Side-chain edits to a nanobody modelled against a nucleotidyl transferase domain protein

The starting design was a 120-residue nanobody (VHH), modelled on a polymerase nucleotidyl transferase domain-containing protein from Acidobacteriota, possibly just one domain of it.

Target: MRPEIESKRERIAEICRKYHVRRLAVFGSAVRSDFDPKHSDIDLLLELGSTLETRAEDYFGFTREVEELFGRDVDIVESGAVKNRIVREEIDRTKVLLYAA

Starting design: QVQLVESGGGLVQAGGSLRLSCAASGSVISILYAGWYRQAPGKQREVVATSDDYGGTFYADSVKGRFTISRDNDKNTVDLQMNNLKPEDTADYYCRASISTVLRPSRQYWGQGTQVTVSS

The predicted pose of the binder on its target:
């Protein structure tokens, strides 16, 4: 996992608590050693614990604050939304947990 | 590049109706989360209605029963039907959406806003 992501664990945990995140993991190129720092985005697997009332606001607020934290765009996949089994298995094989409530 | 463009705002008498539309343009595969927000002068932006990727909808108490959020996946639009409008609904209305494209699994966007004025 990239050092700049690892060094930010405490701030990531603060953001996750603020927006009612249950679990957050990083996957894909940010986990691999061949990451292109100029062009690669950070792929996050998100599981929200929000109520129906807060869910959209938590999703949008979380996304914005993690993009600010990393200084780049992030791609967010919700854990229940992965439809392709091959993609789901690759995520499960490569993911690294960043936060669990 | 994806843009959200709101339309349908304007001046309406109390008791009237408006339909706001938010069109997503560009390389859009799907709209995931979407919502309508509003900001009256001197107030904070507040949620009006949201539609999540699981079929759930949320409405602020102040608009429940009067406003309806809906989607059209063929047109890539998210609409807000506003009925029985009141002067306190006067605000700038903003569309927000998380959008999946060919290049990105999801990305969030705000529209530029559309003004709604409800006269008494």
């Amino acid at each position: 996992m990239r050092p700049e992501i690892e060094s930010k664990r405490e701030r990531i945990a603060e953001i996750c608590r603020k927006y009612h995140v249950r679990r957050l993991a990083v996957f894909g190129s940010a986990v691999r050693s061949d990451f292109d720092p100029k062009h690669s985005d950070i792929d996050l697997l998100l599981e929200l614990g929000s109520t129906l009332e807060t869910r959209a606001e938590d999703y949008f607020g979380f996304t914005r604050e993690v993009e600010e934290l990393f200084g780049r765009d992030v791609d967010i996949v919700e854990s229940g939304a992965v439809k392709n089994r091959i993609v789901r298995e690759e995520i499960d094989r490569t993911k690294v947990l960043l936060y669990a409530a | 590049q994806v843009q959200l463009v709101e339309s349908g705002g304007g001046l309406v008498q109390a008791g009237g109706s408006l339909r706001l539309s938010c069109a997503a343009s560009g390389s859009v595969i799907s709209i995931l989360y979407a919502g309508w927000y509003r900001q009256a002068p001197g107030k904070q932006r507040e949620v009006v209605a949201t539609s999540d990727d699981y079929g759930g909808t949320f409405y602020a108490d102040s608009v429940k029963g009067r406003f309806t959020i809906s989607r059209d996946n063929d047109k890539n639009t998210v609409d807000l039907q506003m009925n029985n409008l009141k002067p306190e609904d006067t605000a700038d209305y903003y569309c927000r959406a998380s959008i999946s494209t060919v290049l990105r699994p999801s990305r969030q966007y705000w529209g530029q806003g559309t003004q709604v004025t409800v006269s008494s």

The nanobody lay across a helix and a neighbouring strand. Its CDR1 residue Tyr33 hydrogen-bonded to target Arg55 and Glu78 and packed against Ala56, Tyr59 and Phe60 of the helix. In CDR3, Ser98 and Ser106 hydrogen-bonded to target Tyr59, Arg96 and Gln108 rested on target Phe60, and Arg104 and Arg107 formed salt bridges with target aspartates.

All structures and binding changes here were computed by prediction, not measured in the laboratory. Numbering is sequential along each chain. Every edit was to the nanobody, and each design was compared with its parent, the best design up to that point.

1. S106P with Q108R scored level with the parent, which was kept. Proline, having no hydroxyl, gave up the hydrogen bonds of Ser106 to target Tyr59 and the Ile76 backbone, and leaned on target Val77 instead. In a shifted pose, Arg108 left target Phe60, formed a salt bridge with Glu67 and bonded to Val74 and Asp75. The gains and losses may have cancelled.

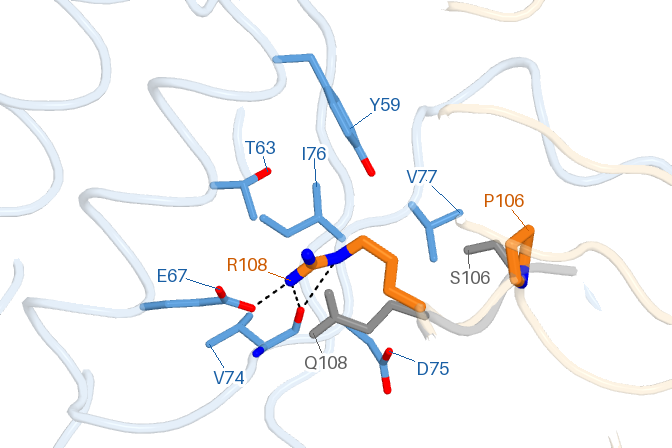
Q108R and S106P near target Tyr59, Glu67 and Val74 to Val77, with the old binder laid onto the new pose (old side chains gray, new ones orange, target residues blue). The close-ups each come from a single predicted structure, whose polar contacts are dashed; the text goes by what most predictions agree on, which may be fewer bonds.

2. Y54W with S106K was inferior by the score and was dropped. In the parent, Tyr54 of CDR2 lay against target Arg55, and Ser106 made two hydrogen bonds. The variant could not be placed reliably, so its contacts are unknown. A long lysine may have fitted poorly in the serine's space, but the tryptophan could also have been responsible.

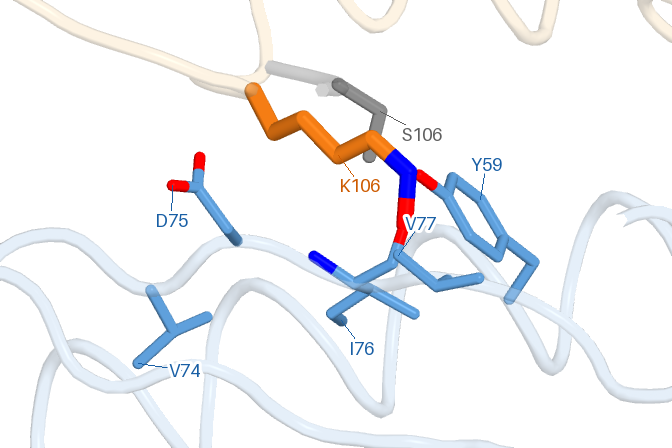
S106K beside target Tyr59, Ile76 and Val77.

3. D52V, G56Y, T57Y and Q108Y together left predicted binding essentially unchanged, and the parent stayed. Val52 and Tyr56 turned glancing CDR2 contacts into packing on target Leu52, while Tyr57 found no lasting partner. Tyr108 retained the contacts with target Phe60 and Thr63 and added a hydrogen bond to Glu67. Tyr33, however, lost its bond to target Arg55, which may have offset the added packing.

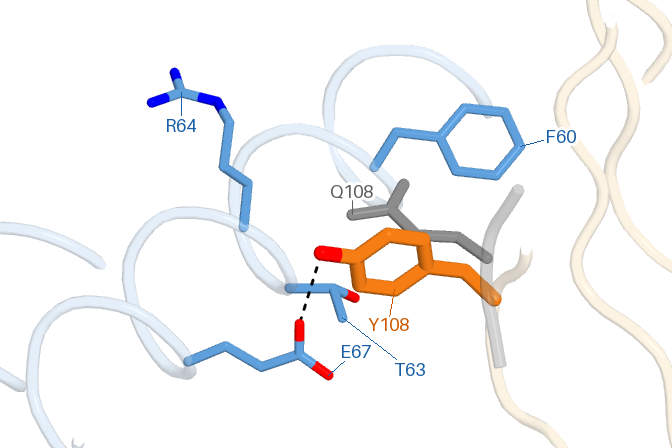
Q108Y with target Phe60, Thr63 and Glu67.

4. Y54R, F58Q, L103Y and R104T had a neutral predicted effect and were not retained. The pose moved, and Arg54 formed a salt bridge with target Glu78, though it also lay close to the like-charged Arg55. Gln58 packed against target Glu57, and position 103 remained out of steady contact. Thr104 forfeited the salt bridges to target Asp41 and Asp75, suggesting that these were dispensable or compensated.

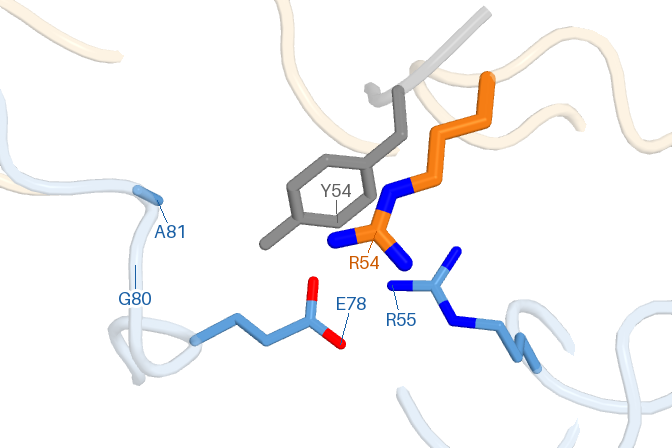
Y54R near target Arg55 and Glu78.

5. S98K with R104Y was predicted to impair binding and was discarded. The edits removed the hydroxyl that bonded to target Tyr59 and the charge that paired with target Asp41 and Asp75. No trustworthy pose emerged. Since design 4 had tolerated losing that charge, crowding by the lysine or the tyrosine seemed a likelier cause.

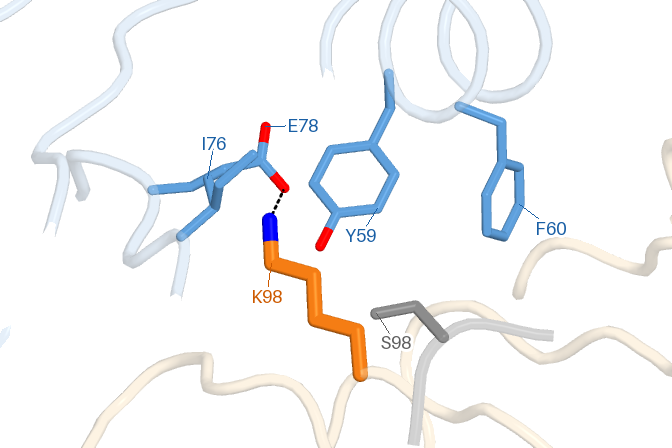
S98K with target Tyr59, Phe60 and Ile76.

6. G56V with R104H scored about the same as the parent, which remained in place. Val56 packed against target Leu52, which glycine had only grazed. His104 replaced two salt bridges with a hydrogen bond and packing at target Asp75. As in designs 3 and 4, neither covering target Leu52 nor removing Arg104 came with a net change.

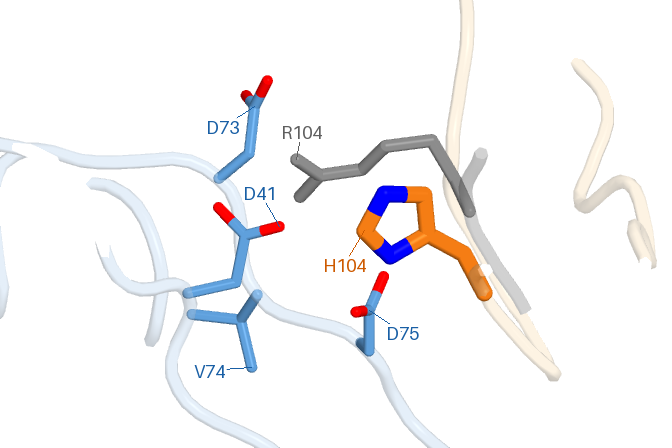
R104H near target Asp41 and Asp75.

7. Y54R with R96K was favored by the calculation and became the parent. Lys96 rested on target Phe60 as arginine had, and Arg54 sat near the like charge of target Arg55, where tyrosine had packed. Gln108 gained a hydrogen bond to target Thr63, but Ser98 lost its bond to target Tyr59 and Arg104 its bridge to target Asp75. These contacts did not explain the gain.

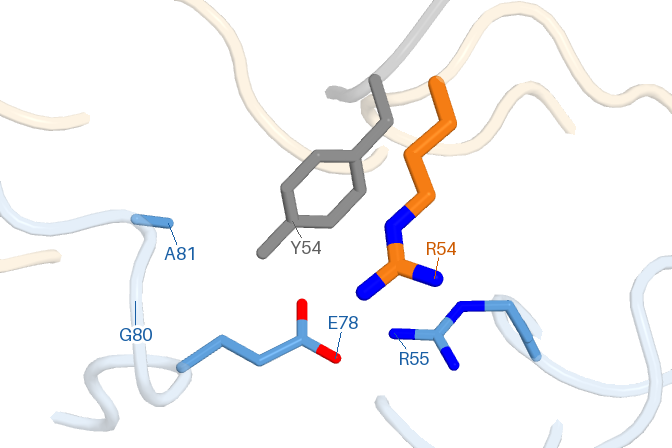
Y54R with target Arg55 and Glu78.

8. G35V, F58Y, K96W and S106R scored far below the parent and were rejected. All four enlarged a residue facing the target: Gly35 and Lys96 had been next to target Phe60, Phe58 on target Glu53, and Ser106 bonded to target Tyr59 and Ile76. Overcrowding was plausible, but without a dependable pose it could not be traced to any one edit.

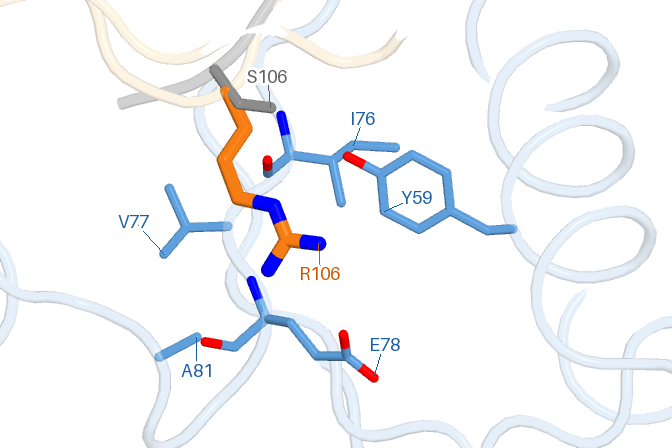
S106R near target Tyr59, Ile76 and Val77, with the variant laid onto the earlier design's pose.

9. V102Y made no appreciable difference to the score and was not kept. Val102 in CDR3 had only brushed target Asn84, and the tyrosine made no consistent contact, although Arg104 regained its bridge to target Asp75. The position apparently lay too far out for a ring to help.

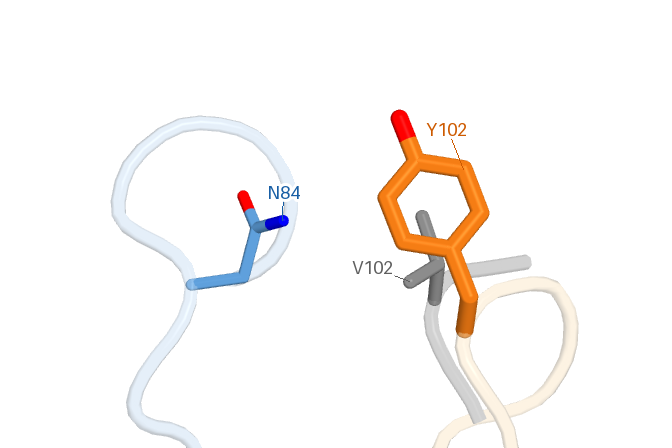
V102Y and target Asn84.

10. T50S with S98T was neither favored nor disfavored by the calculation, so the parent stood. Losing a methyl group at CDR2 position 50 loosened the packing on target Ala56 and Glu57. Thr98 lay against target Tyr59 as serine had, without a hydrogen bond. A new salt bridge from Asp53 to target Arg55 brought no net gain.

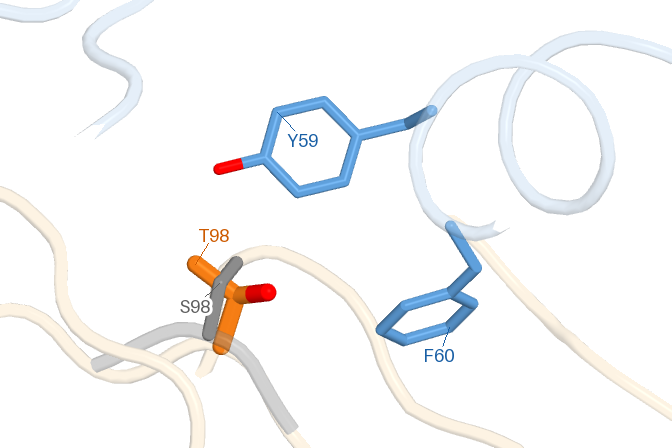
S98T beside target Tyr59 and Phe60.

11. For S98V with Q108F the predicted effect was negative, and both were dropped. Ser98 had packed on target Tyr59, while Gln108 had contacted target Phe60 and hydrogen-bonded to Thr63. The variant's placement was uncertain. Threonine and tyrosine, similar in shape to the new residues, had been tolerated at these positions in designs 10 and 3, hinting that a polar group mattered at one or both.

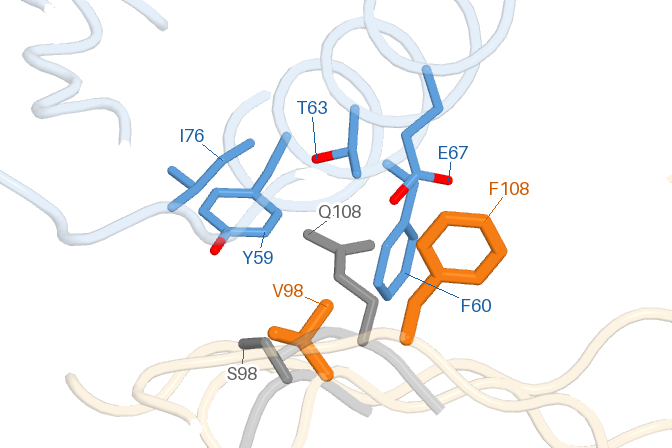
Q108F and S98V with target Tyr59, Phe60 and Thr63.

12. D53E with K96R scored on a par with the parent and was not adopted. Asp53 had been near the like-charged target Glu78, whereas Glu53 merely skimmed target Ala81, and Arg54 now paired with that target glutamate. The restored Arg96 stayed on target Phe60 but approached the positive Arg64. One repulsion may simply have replaced another.

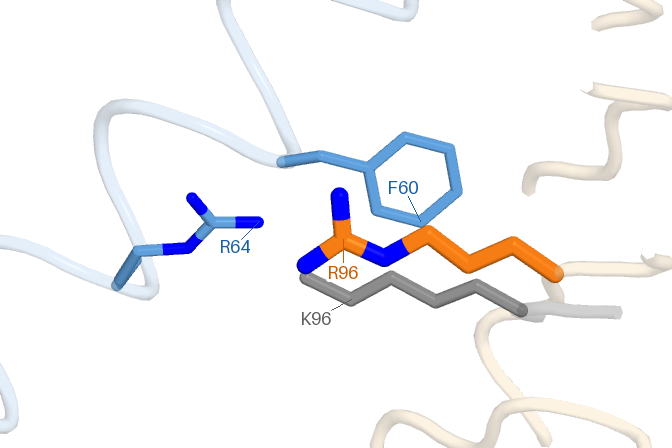
K96R with target Phe60 and Arg64.

13. T50S, F58G, K96R and Q108N were far superior by the score and were all carried forward. The pose shifted, bringing Ser50 and the framework residues Tyr37 and Val47 onto target Phe60, while Gly58 gave up the packing on target Glu53. Arg96 moved from target Phe60 to a salt bridge with Glu67. The shorter Asn108 left target Phe60 and Thr63, hydrogen-bonding instead to target Tyr59, the Val74 backbone and, through its own backbone, Asp75. The three smaller residues may have let the nanobody settle more snugly. T50S and K96R had each appeared in a neutral design, which pointed toward F58G, Q108N or the combination without isolating a cause.

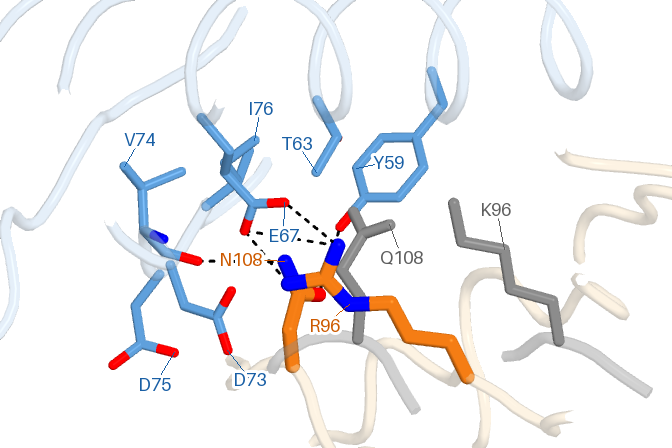
Q108N and K96R with target Tyr59, Glu67, Val74 and Asp75.

14. S98T alone was predicted to improve binding and gave the next parent. Serine had only packed on target Tyr59, whereas threonine both packed and hydrogen-bonded there. Its methyl group may have helped orient the hydroxyl. The same edit had made no such bond in design 10, so its value probably depended on the new pose.

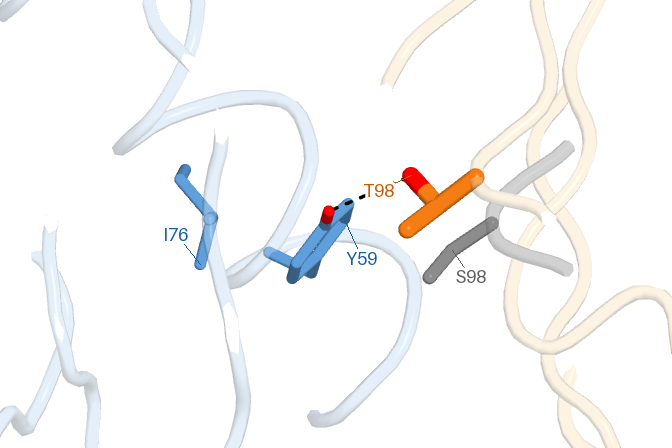
S98T with target Tyr59 and Ile76.

15. Y33N was strongly disfavored by the calculation, and tyrosine was retained. Asparagine still touched target Tyr59 and Phe60 and bonded to Glu78, but it lost all contact with Arg55 and the packing on Glu78. Thr98 and Val47 also lost packing on the target helix. The small amide apparently could not span the site that the phenol had filled.

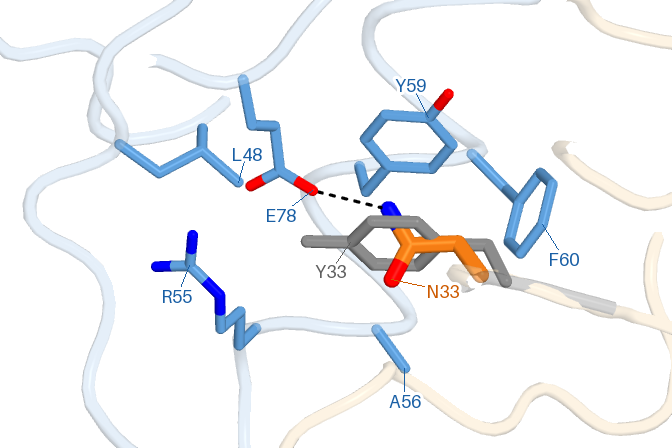
Y33N among target Arg55, Tyr59, Phe60 and Glu78.

16. G58H, R96Y, L103Y and R107Y were far inferior by the score and were set aside. The nanobody adopted a different pose, with His58 against target Leu52 and Glu53, Tyr96 against target Ala56 and Phe60, and Tyr103 still without a partner. The bridge from Arg96 to target Glu67 was gone, and that from Arg107 to target Asp75 became a hydrogen bond. Lost charge pairing and renewed bulk at position 58 were both possible causes.

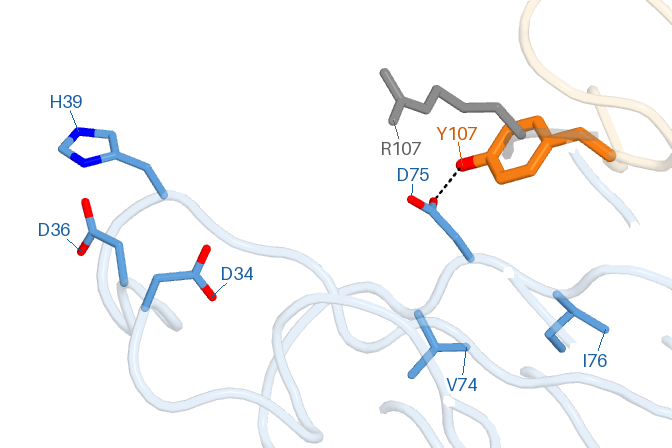
R107Y near target His39 and Asp75.

17. Y33W with S51R scored well below the parent, a large loss, and neither was kept. Tryptophan preserved the packing on target Tyr59 and Phe60 but lost the hydrogen bonds to Arg55 and Glu78. Arg51 made only slight contact, like the serine before it, and Asp52 came away from target Arg55 and Ala56. Together with design 15, this suggested that position 33 needed both tyrosine's reach and its hydroxyl, although S51R may have contributed.

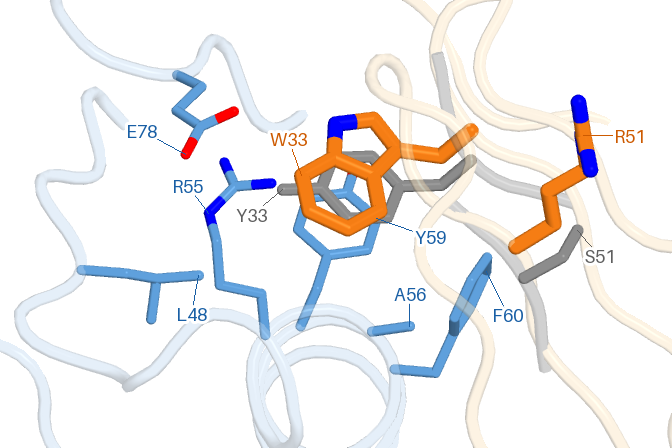
Y33W and S51R with target Arg55, Tyr59, Phe60 and Glu78.

18. For V28G with Y59V the predicted effect was positive, and both were kept. Position 28 in CDR1 had no regular target contact before or after. The nanobody's own Tyr59, in CDR2, had made a backbone hydrogen bond to target Glu57, which Val59 only grazed. Ser50 gained packing on target Glu57, and Arg96 on target Phe60. Any benefit was probably indirect, and the two edits were not separated.

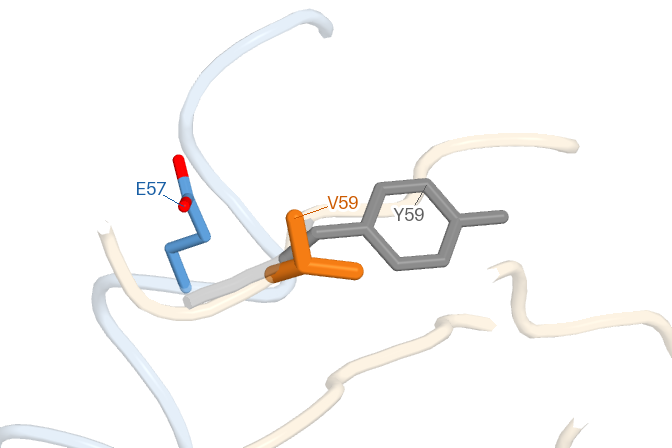
Y59V beside target Glu57.

Design 18 was the best overall, scoring far above the start with a confidently predicted interface. It carried V28G, T50S, Y54R, F58G, Y59V, S98T and Q108N, with position 96 back at arginine.

Final design: QVQLVESGGGLVQAGGSLRLSCAASGSGISILYAGWYRQAPGKQREVVASSDDRGGTGVADSVKGRFTISRDNDKNTVDLQMNNLKPEDTADYYCRATISTVLRPSRNYWGQGTQVTVSS

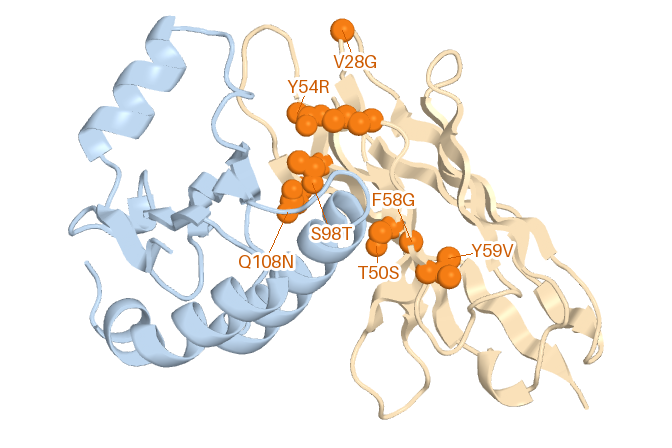
The whole final complex, with the target pale blue, the binder pale orange and the side chains that differ from the start as orange spheres.

The predictions favored a binder that covered the target's helical Tyr59 and Phe60 and made polar contacts around them. The clearest preference was for tyrosine at nanobody position 33, packing on both rings while bonding to target Arg55 and Glu78. Nanobody Tyr37, Val47 and Ser50 also covered target Phe60, and Arg96 did so while pairing with target Glu67. Compact polar side chains suited CDR3: Thr98 and Asn108 bonded to target Tyr59, and Ser106 and Asn108 to the backbone at target Ile76 and Val74. In CDR2, Asp52 and Asp53 complemented target Arg55, and the best designs had glycine at position 58.

The calculations argued against replacing nanobody Tyr33. Less firmly, because the edits came in groups, they disfavored aromatic residues at position 96, long basic residues at 98 or 106, and paired nonpolar residues at 98 and 108. Extra bulk at peripheral nanobody positions such as 56, 57, 102 and 103 brought no predicted gain.